Design review of a minibinder against a bacterial DUF2384 domain-containing protein

Target sequence: MSLPRLKESTDITGQSGPDLTSDEARSGLAKLITKLFDLWQLSTADRLELLGQSPNSRANLTKYRNGAPLPNLRDLLDRVGWLLSIHKSLRLLYPHNETLRYAWINLRNKAFENLTPLQVMRDDGIIGIAKVSRYLDYQRGR

Starting binder: QKEFSWLSFFIRFLELFWEKFLKYLRKKFPSSKDFEEFLRKNGKSHLSLFWEVFSDFFFNDPDAFEDFLNGDDDFFDDFFDQ

Computed backbone of the complex, before any changes:
């Protein structure tokens, strides 16, 4: 017998899957982004800015680390999706160099006019995050 | 900004990973009873196991990501052959 809870809800028609908009899924996303921020060794201020949250919202970071679901807010979820996609691309570009993979956002890059990718992401908000993600996708596809 | 969301794209990636996870489980565990016993022995639920496996795949395993994209599911063996 298959796993009844998911087999029945995930029939291979493409119309159903786990409810990834649920609180449990957004809790999973909160833990994933916290782990990424830890691996990038980001300051509290950088984490809040990348999430588009006030510098006074430090308590949110603690809640996400402990598994509180990300609020169902489009801007926040899009930022998290872009940031996780950056990691996905770095995994493909640097599969055997973990140090470079996690340092990359702090390295000056000619494609960003000699700014670091982290600086671009902070300066341009969600558009900056998307720009960095698209740059990495382009590099991966060469 | 509304016409394409990276969250929807990443959620679709999670859904594909979930589908491969289920396919692997059907091969690994001949019955749901065997899988439920595995969960009990390890103190896990279906979802806690999924997020643990996905997080390890996503952050830790250097080769698993390309294997996943190429349709290979052998990387799951590391989580279930303890």
């Amino acid at each position: 017998m298959s796993l009844p809870r998911l087999k029945e809800s995930t029939d291979i028609t493409g119309q159903s899957g786990p409810d990834l908009t649920s609180d449990e899924a957004r809790s999973g996303l909160a833990k994933l982004i916290t782990k990424l921020f830890d691996l990038w060794q980001l300051s509290t201020a950088d984490r809040l800015e990348l999430l588009g949250q006030s510098p006074n919202s430090r308590a949110n970071l603690t809640k996400y680390r402990n598994g509180a679901p990300l609020p169902n807010l489009r801007d926040l979820l899009d930022r998290v999706g872009w940031l996780l996609s950056i990691h996905k691309s770095l995994r493909l570009l640097y599969p055997h160099n973990e140090t470079l993979r996690y340092a990359w956002i702090n390295l000056r890059n000619k494609a960003f006019e000699n700014l670091t990718p982290l600086q671009v992401m902070r300066d341009d908000g969600i558009i900056g995050i998307a720009k960095v993600s698209r740059y990495l996708d382009y590099q991966r596809g060469r | 900004q509304k016409e394409f969301s990276w969250l929807s794209f990443f959620i679709r990636f999670l859904e594909l990973f979930w589908e491969k996870f289920l396919k692997y489980l059907r091969k690994k565990f001949p019955s749901s009873k065997d899988f439920e016993e595995f969960l009990r022995k390890n103190g896990k639920s279906h979802l806690s196991l999924f997020w643990e496996v996905f997080s390890d795949f996503f952050f830790n395993d250097p080769d698993a990501f390309e294997d996943f994209l190429n349709g290979d599911d052998d990387f799951f063996d590391d989580f279930f052959d303890q």

All structures and effects come from comparing computer predictions of the complex, not from measurement.

Variant 1. K2N+L16D+S31T changes three binder residues with no steady target contact. Predicted affinity stays about the same. The pose shifts, but binder T31 only grazes target R5 and the other two remain free. The starting design stays as the template, the best design so far, on which each variant is built.

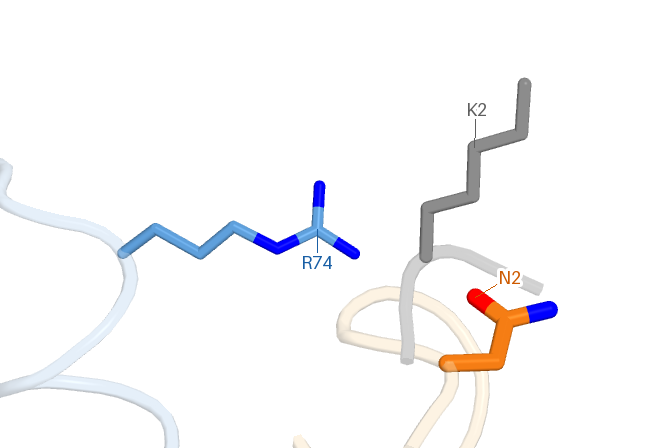
K2N near target R74, with the old side chain gray, the new one orange and target residues blue. Each close-up shows one of several predicted models, with close polar atoms joined by dashes; the text follows the consensus of the predictions, so the two can differ.

Variant 2. In W6Y+P30Y+F35A, only W6 starts at the interface, against target W82 and S85. The substitutions make predicted binding little different. In a shifted pose, Y6 meets target W82 and R134, suggesting that another aromatic ring can serve here.

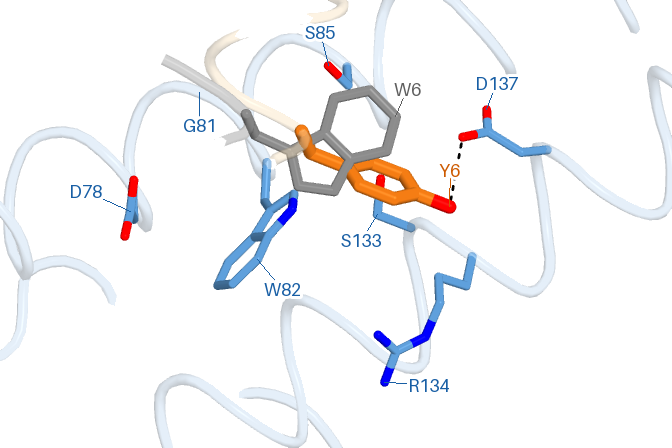
W6Y with target W82, S85 and R134.

Variant 3. L69K replaces a leucine that brushes target L92. Modelled engagement persists largely unchanged. K69 finds no steady partner and the pose moves, gaining contacts at target K35, R91 and P95 that may offset losses at target L20, A25 and K88.

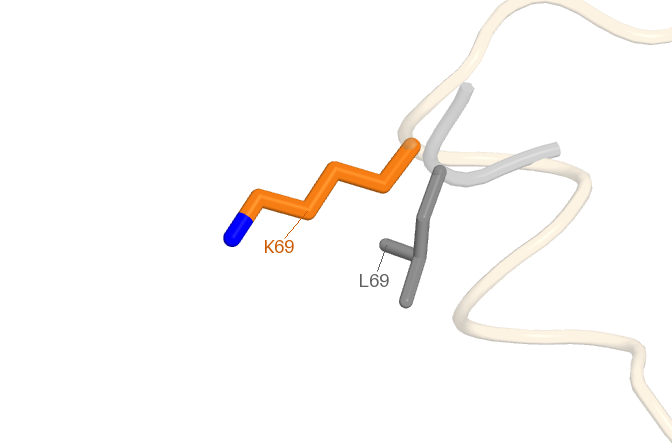
L69K, with the old binder laid onto the new pose and no target residue close enough to draw.

Variant 4. F9D replaces a helix 1 ring in light contact with target K88. The binder's predicted hold tightens, and this becomes the template. D9 forms a salt bridge with that lysine, which likely outweighs repulsion from nearby target D137. Binder F10 and W51 also gain packing on target G81 and L29, respectively.

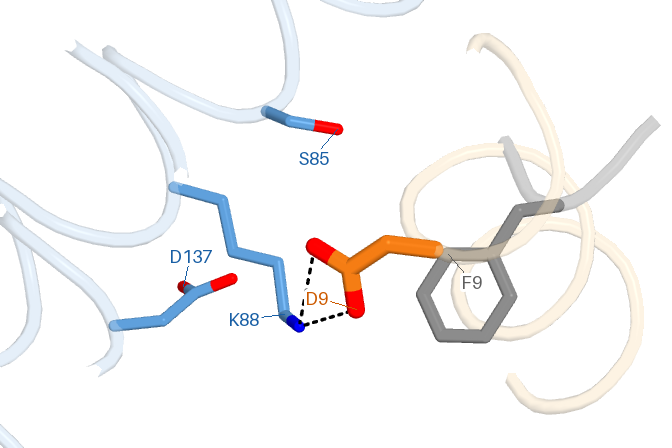
F9D with target S85, K88 and D137.

Variant 5. L7I+F10Y+I11M alters helix 1, where L7 lies against target L77 and D78, F10 against target G81, L84 and S85, and I11 against target L20. Adding these substitutions is expected to make binding much weaker. I7 now meets target P4 and D78, Y10 target L29 and L84, and M11 target L3. A hydroxyl may be costly among leucines, but no single substitution can be blamed.

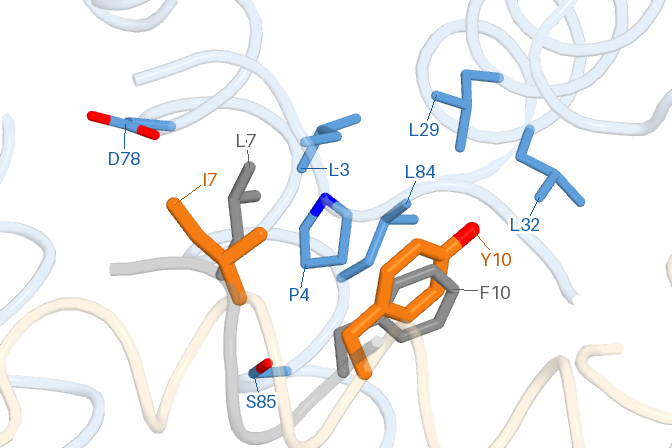
F10Y and L7I with target P4, L29, D78 and L84.

Variant 6. In K2Y+R12I+W18N, K2 grazes target R134, R12 is free, and W18 covers target S16, G17 and P18. Predicted affinity is essentially unaltered, so the template stands. N18 keeps only target P18. The shifted pose also separates binder D9 from target D137, which may compensate for the lost packing.

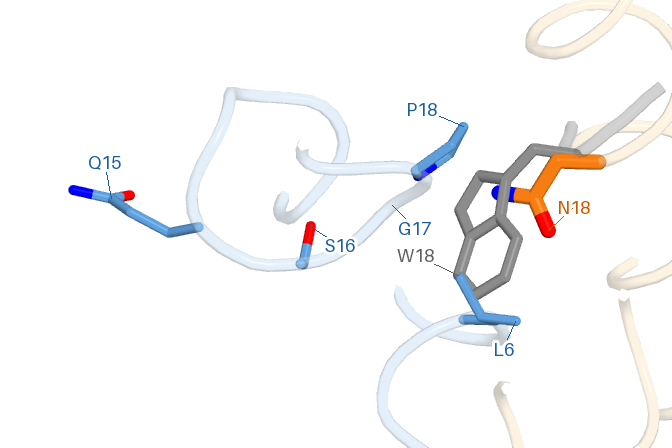
W18N with target S16, G17 and P18.

Variant 7. Q1N+E15F+W51M changes two residues without steady contacts, plus W51, which rests on target A25, G28, L29 and L32. Predicted affinity improves, and all three enter the template. M51 retains only target G28, but F15 spreads across target T10, D11, Q15 to P18, and L20. This newly buried surface plausibly drives the gain, although the pose also shifts and binder S45 gains a hydrogen bond to target E24.

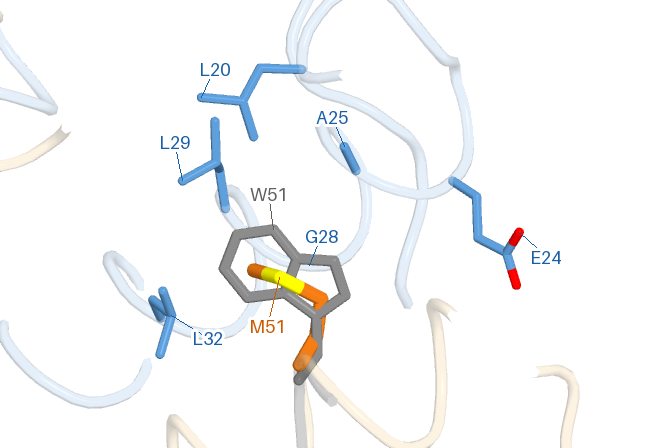
W51M with target A25, G28, L29 and L32.

Variant 8. F58H replaces a helix 3 ring seated against target L84, H87 and K88. It makes predicted binding far weaker. H58 keeps the backbone hydrogen bonds to target H87 and R91 but loses target L84. The smaller, more polar ring probably cannot supply the hydrophobic packing this site needs.

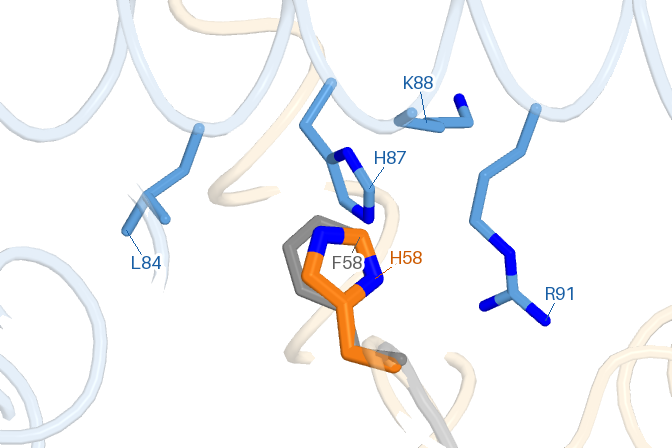
F58H with target L84, H87, K88 and R91.

Variant 9. In D9M+S32T+F50M, D9 starts out bonded to target S85 and K88, S32 rests on target P4, and F50 on target P18. Modelled engagement wanes. In the shifted pose, M9 lies against target W82, T32 skims target L3, and M50 has no steady contact. Losing the salt bridge and hydrogen bond is a likely cause, though the lost ring may also matter.

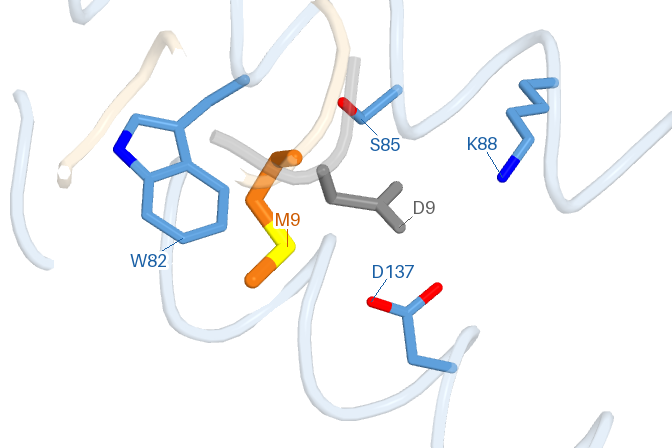
D9M with target W82, S85 and K88.

Variant 10. S32Q lengthens a helix 2 side chain that sits against target P4. The predicted hold is about the same, and the substitution is not kept. The pose moves, with Q32 touching target D11 and hydrogen bonding to the backbone of target T10 and I12. The contacts do not explain why this brings no gain.

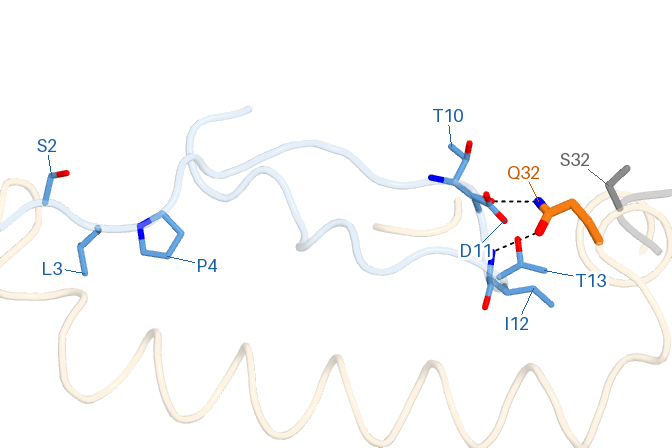
S32Q with target P4, T10, D11 and I12.

Variant 11. In W6P+S32D+E36Q, W6 starts against target W82 and A130, while S32 and, lightly, E36 touch target P4. Adding these is expected to weaken binding. P6 and D32 make only glancing contacts, Q36 has no steady partner, and binder D9 loses its hydrogen bond to target S85. Proline removes a broad ring and may distort the start of helix 1, though its effect is not isolated.

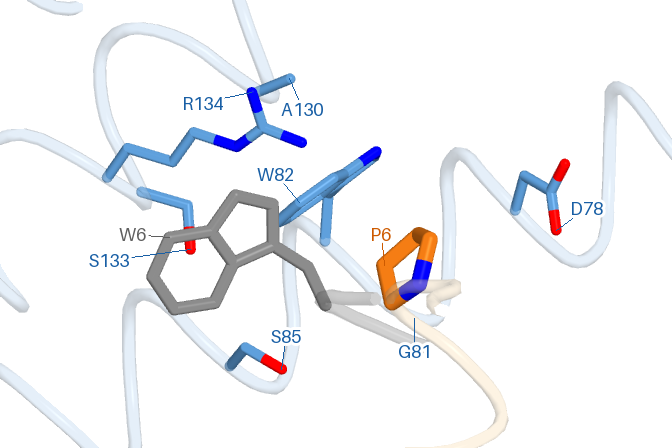
W6P with target D78, W82 and A130.

Variant 12. F15V+E36P+F57V changes the ring covering the target patch between T10 and L20, a light contact with target P4, and a residue whose backbone bonds to target R91. Predicted affinity is compromised. V57 keeps that bond, but V15 and P36 have no steady contacts. As the pose shifts, binder D9 and D61 lose hydrogen bonds to target S85 and R91. Valine may be too short at position 15, and proline may disturb helix 2.

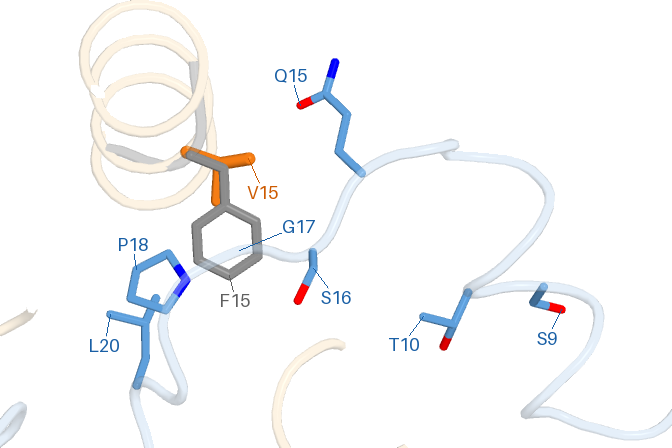
F15V with target T10, Q15, P18 and L20.

Variant 13. L7F enlarges a residue that only skims target L77, D78 and G81. It leaves predicted affinity much as it is. F7 makes no lasting contact, suggesting that this position contributes little in the current pose.

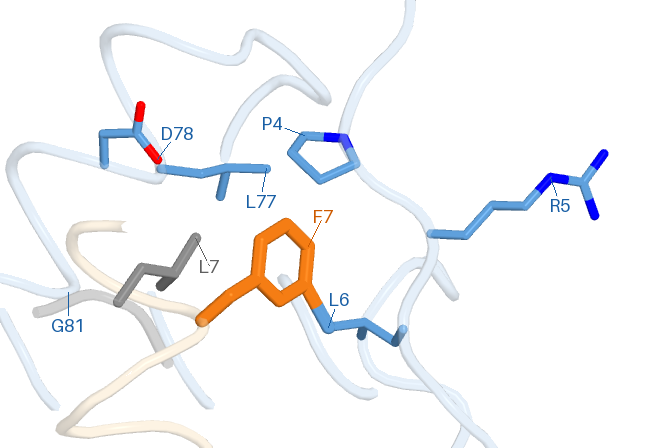
L7F with target L77, D78 and G81.

Variant 14. F15I+F50M+F57Y replaces three phenylalanines that respectively meet the target patch between T10 and L20, target P18 and target R91. The set makes predicted binding weaker. In a shifted pose, I15 reaches only target L20, M50 disengages, and Y57 loses the backbone bond to target R91. Binder D9 also loses its bond to target S85. Reduced aromatic packing is a plausible cause, but these losses cannot be separated.

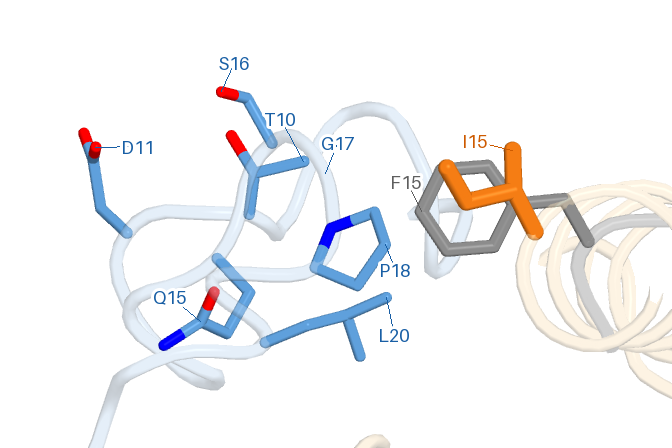
F15I with target Q15, G17, P18 and L20.

Variant 15. S8N changes a helix 1 residue with no steady partner. Modelled engagement remains about level. N8 is equally uninvolved, which probably explains the tolerance.

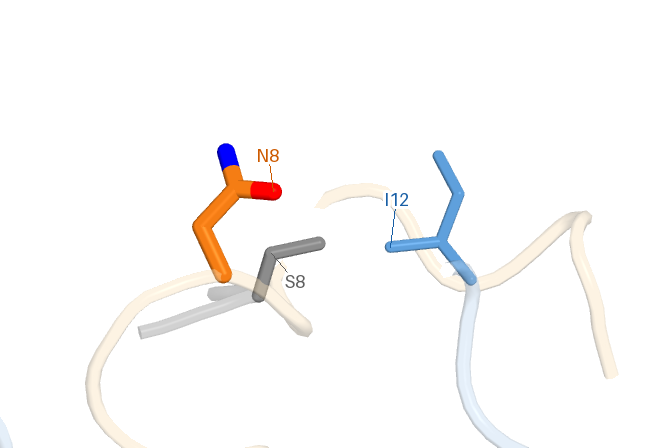
S8N with target I12.

Variant 16. In E3F+S55E+N60G, E3 starts free, S55 brushes target L32, and N60 brushes target K35. The predicted hold tightens, and all three join the template. F3 grazes target W82, E55 lies against target L32, and G60 makes a backbone hydrogen bond to target R91, perhaps helped by glycine's flexibility. Binder L25 and H46 gain contacts with target L3 and K7, while binder S45 loses its bond to target E24. The gain belongs to the set.

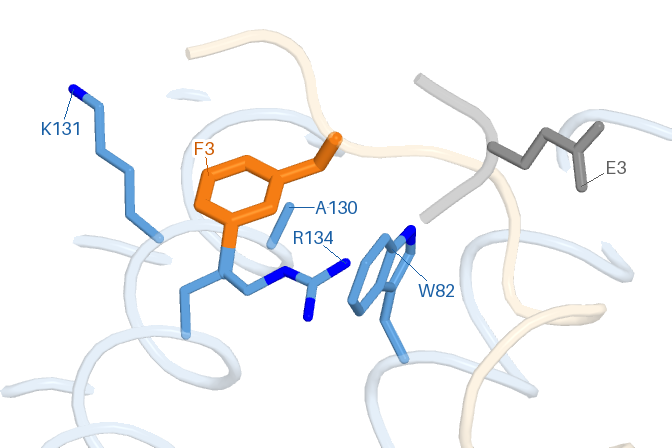
E3F with target W82, A130 and R134, the old binder laid onto the new pose.

Variant 17. In F29L+L47Y+P62T, F29 grazes target M1, L47 sits among target K7, P18 and E24, and P62 rests on target H96. Adding these is expected to make binding much weaker. L29 disengages, Y47 keeps only target E24, and T62 moves to target P95. The pose shifts, and binder F10 and F15 lose some packing. Tyrosine may be too bulky here, or losing proline may loosen the start of helix 4.

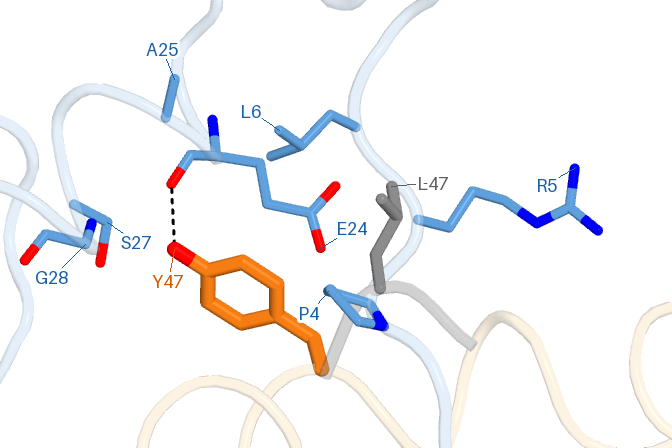
L47Y with target L6, E24 and A25, the old binder laid onto the new pose.

The best design is variant 16, carrying Q1N+E3F+F9D+E15F+W51M+S55E+N60G. It is predicted to bind far better than the start, with a confidently modelled interface.

Final binder: NKFFSWLSDFIRFLFLFWEKFLKYLRKKFPSSKDFEEFLRKNGKSHLSLFMEVFEDFFFGDPDAFEDFLNGDDDFFDDFFDQ

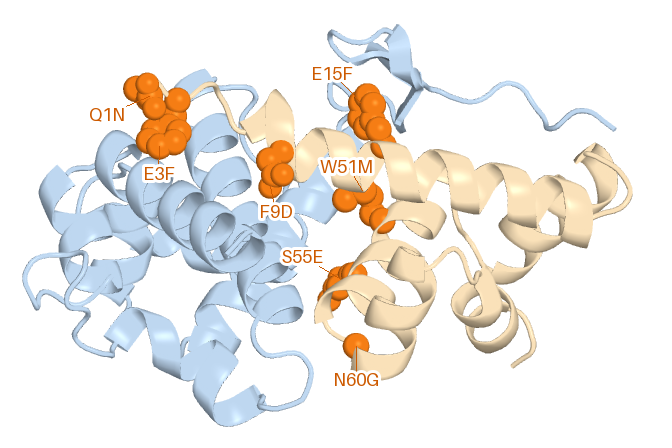
The final complex, with the target pale blue, the binder pale orange and side chains that differ from the start as orange spheres.

The predictions favor a hydrophobic, largely aromatic face on binder helices 1 and 3, supported by polar bonds. Single substitutions give the clearest evidence: aspartate at binder position 9 to pair with target K88, and phenylalanine at 58 to reach target L84. Combined substitutions suggest a large ring at 15 over the target's Q15 to L20 stretch, an aromatic at 6, and keeping binder F10, L47, F50 and P62. On modelled contacts alone, binder F54 and F59 cover the area around target L32, while the backbone of binder residues 57, 58, 60 and 61 bonds to target R91.

The predictions disfavor histidine at binder position 58. Less certainly, because they come in combinations, they also disfavor small aliphatic residues at 15, methionine at 9 or 50, tyrosine at 10 or 47, and proline at helical positions 6 and 36.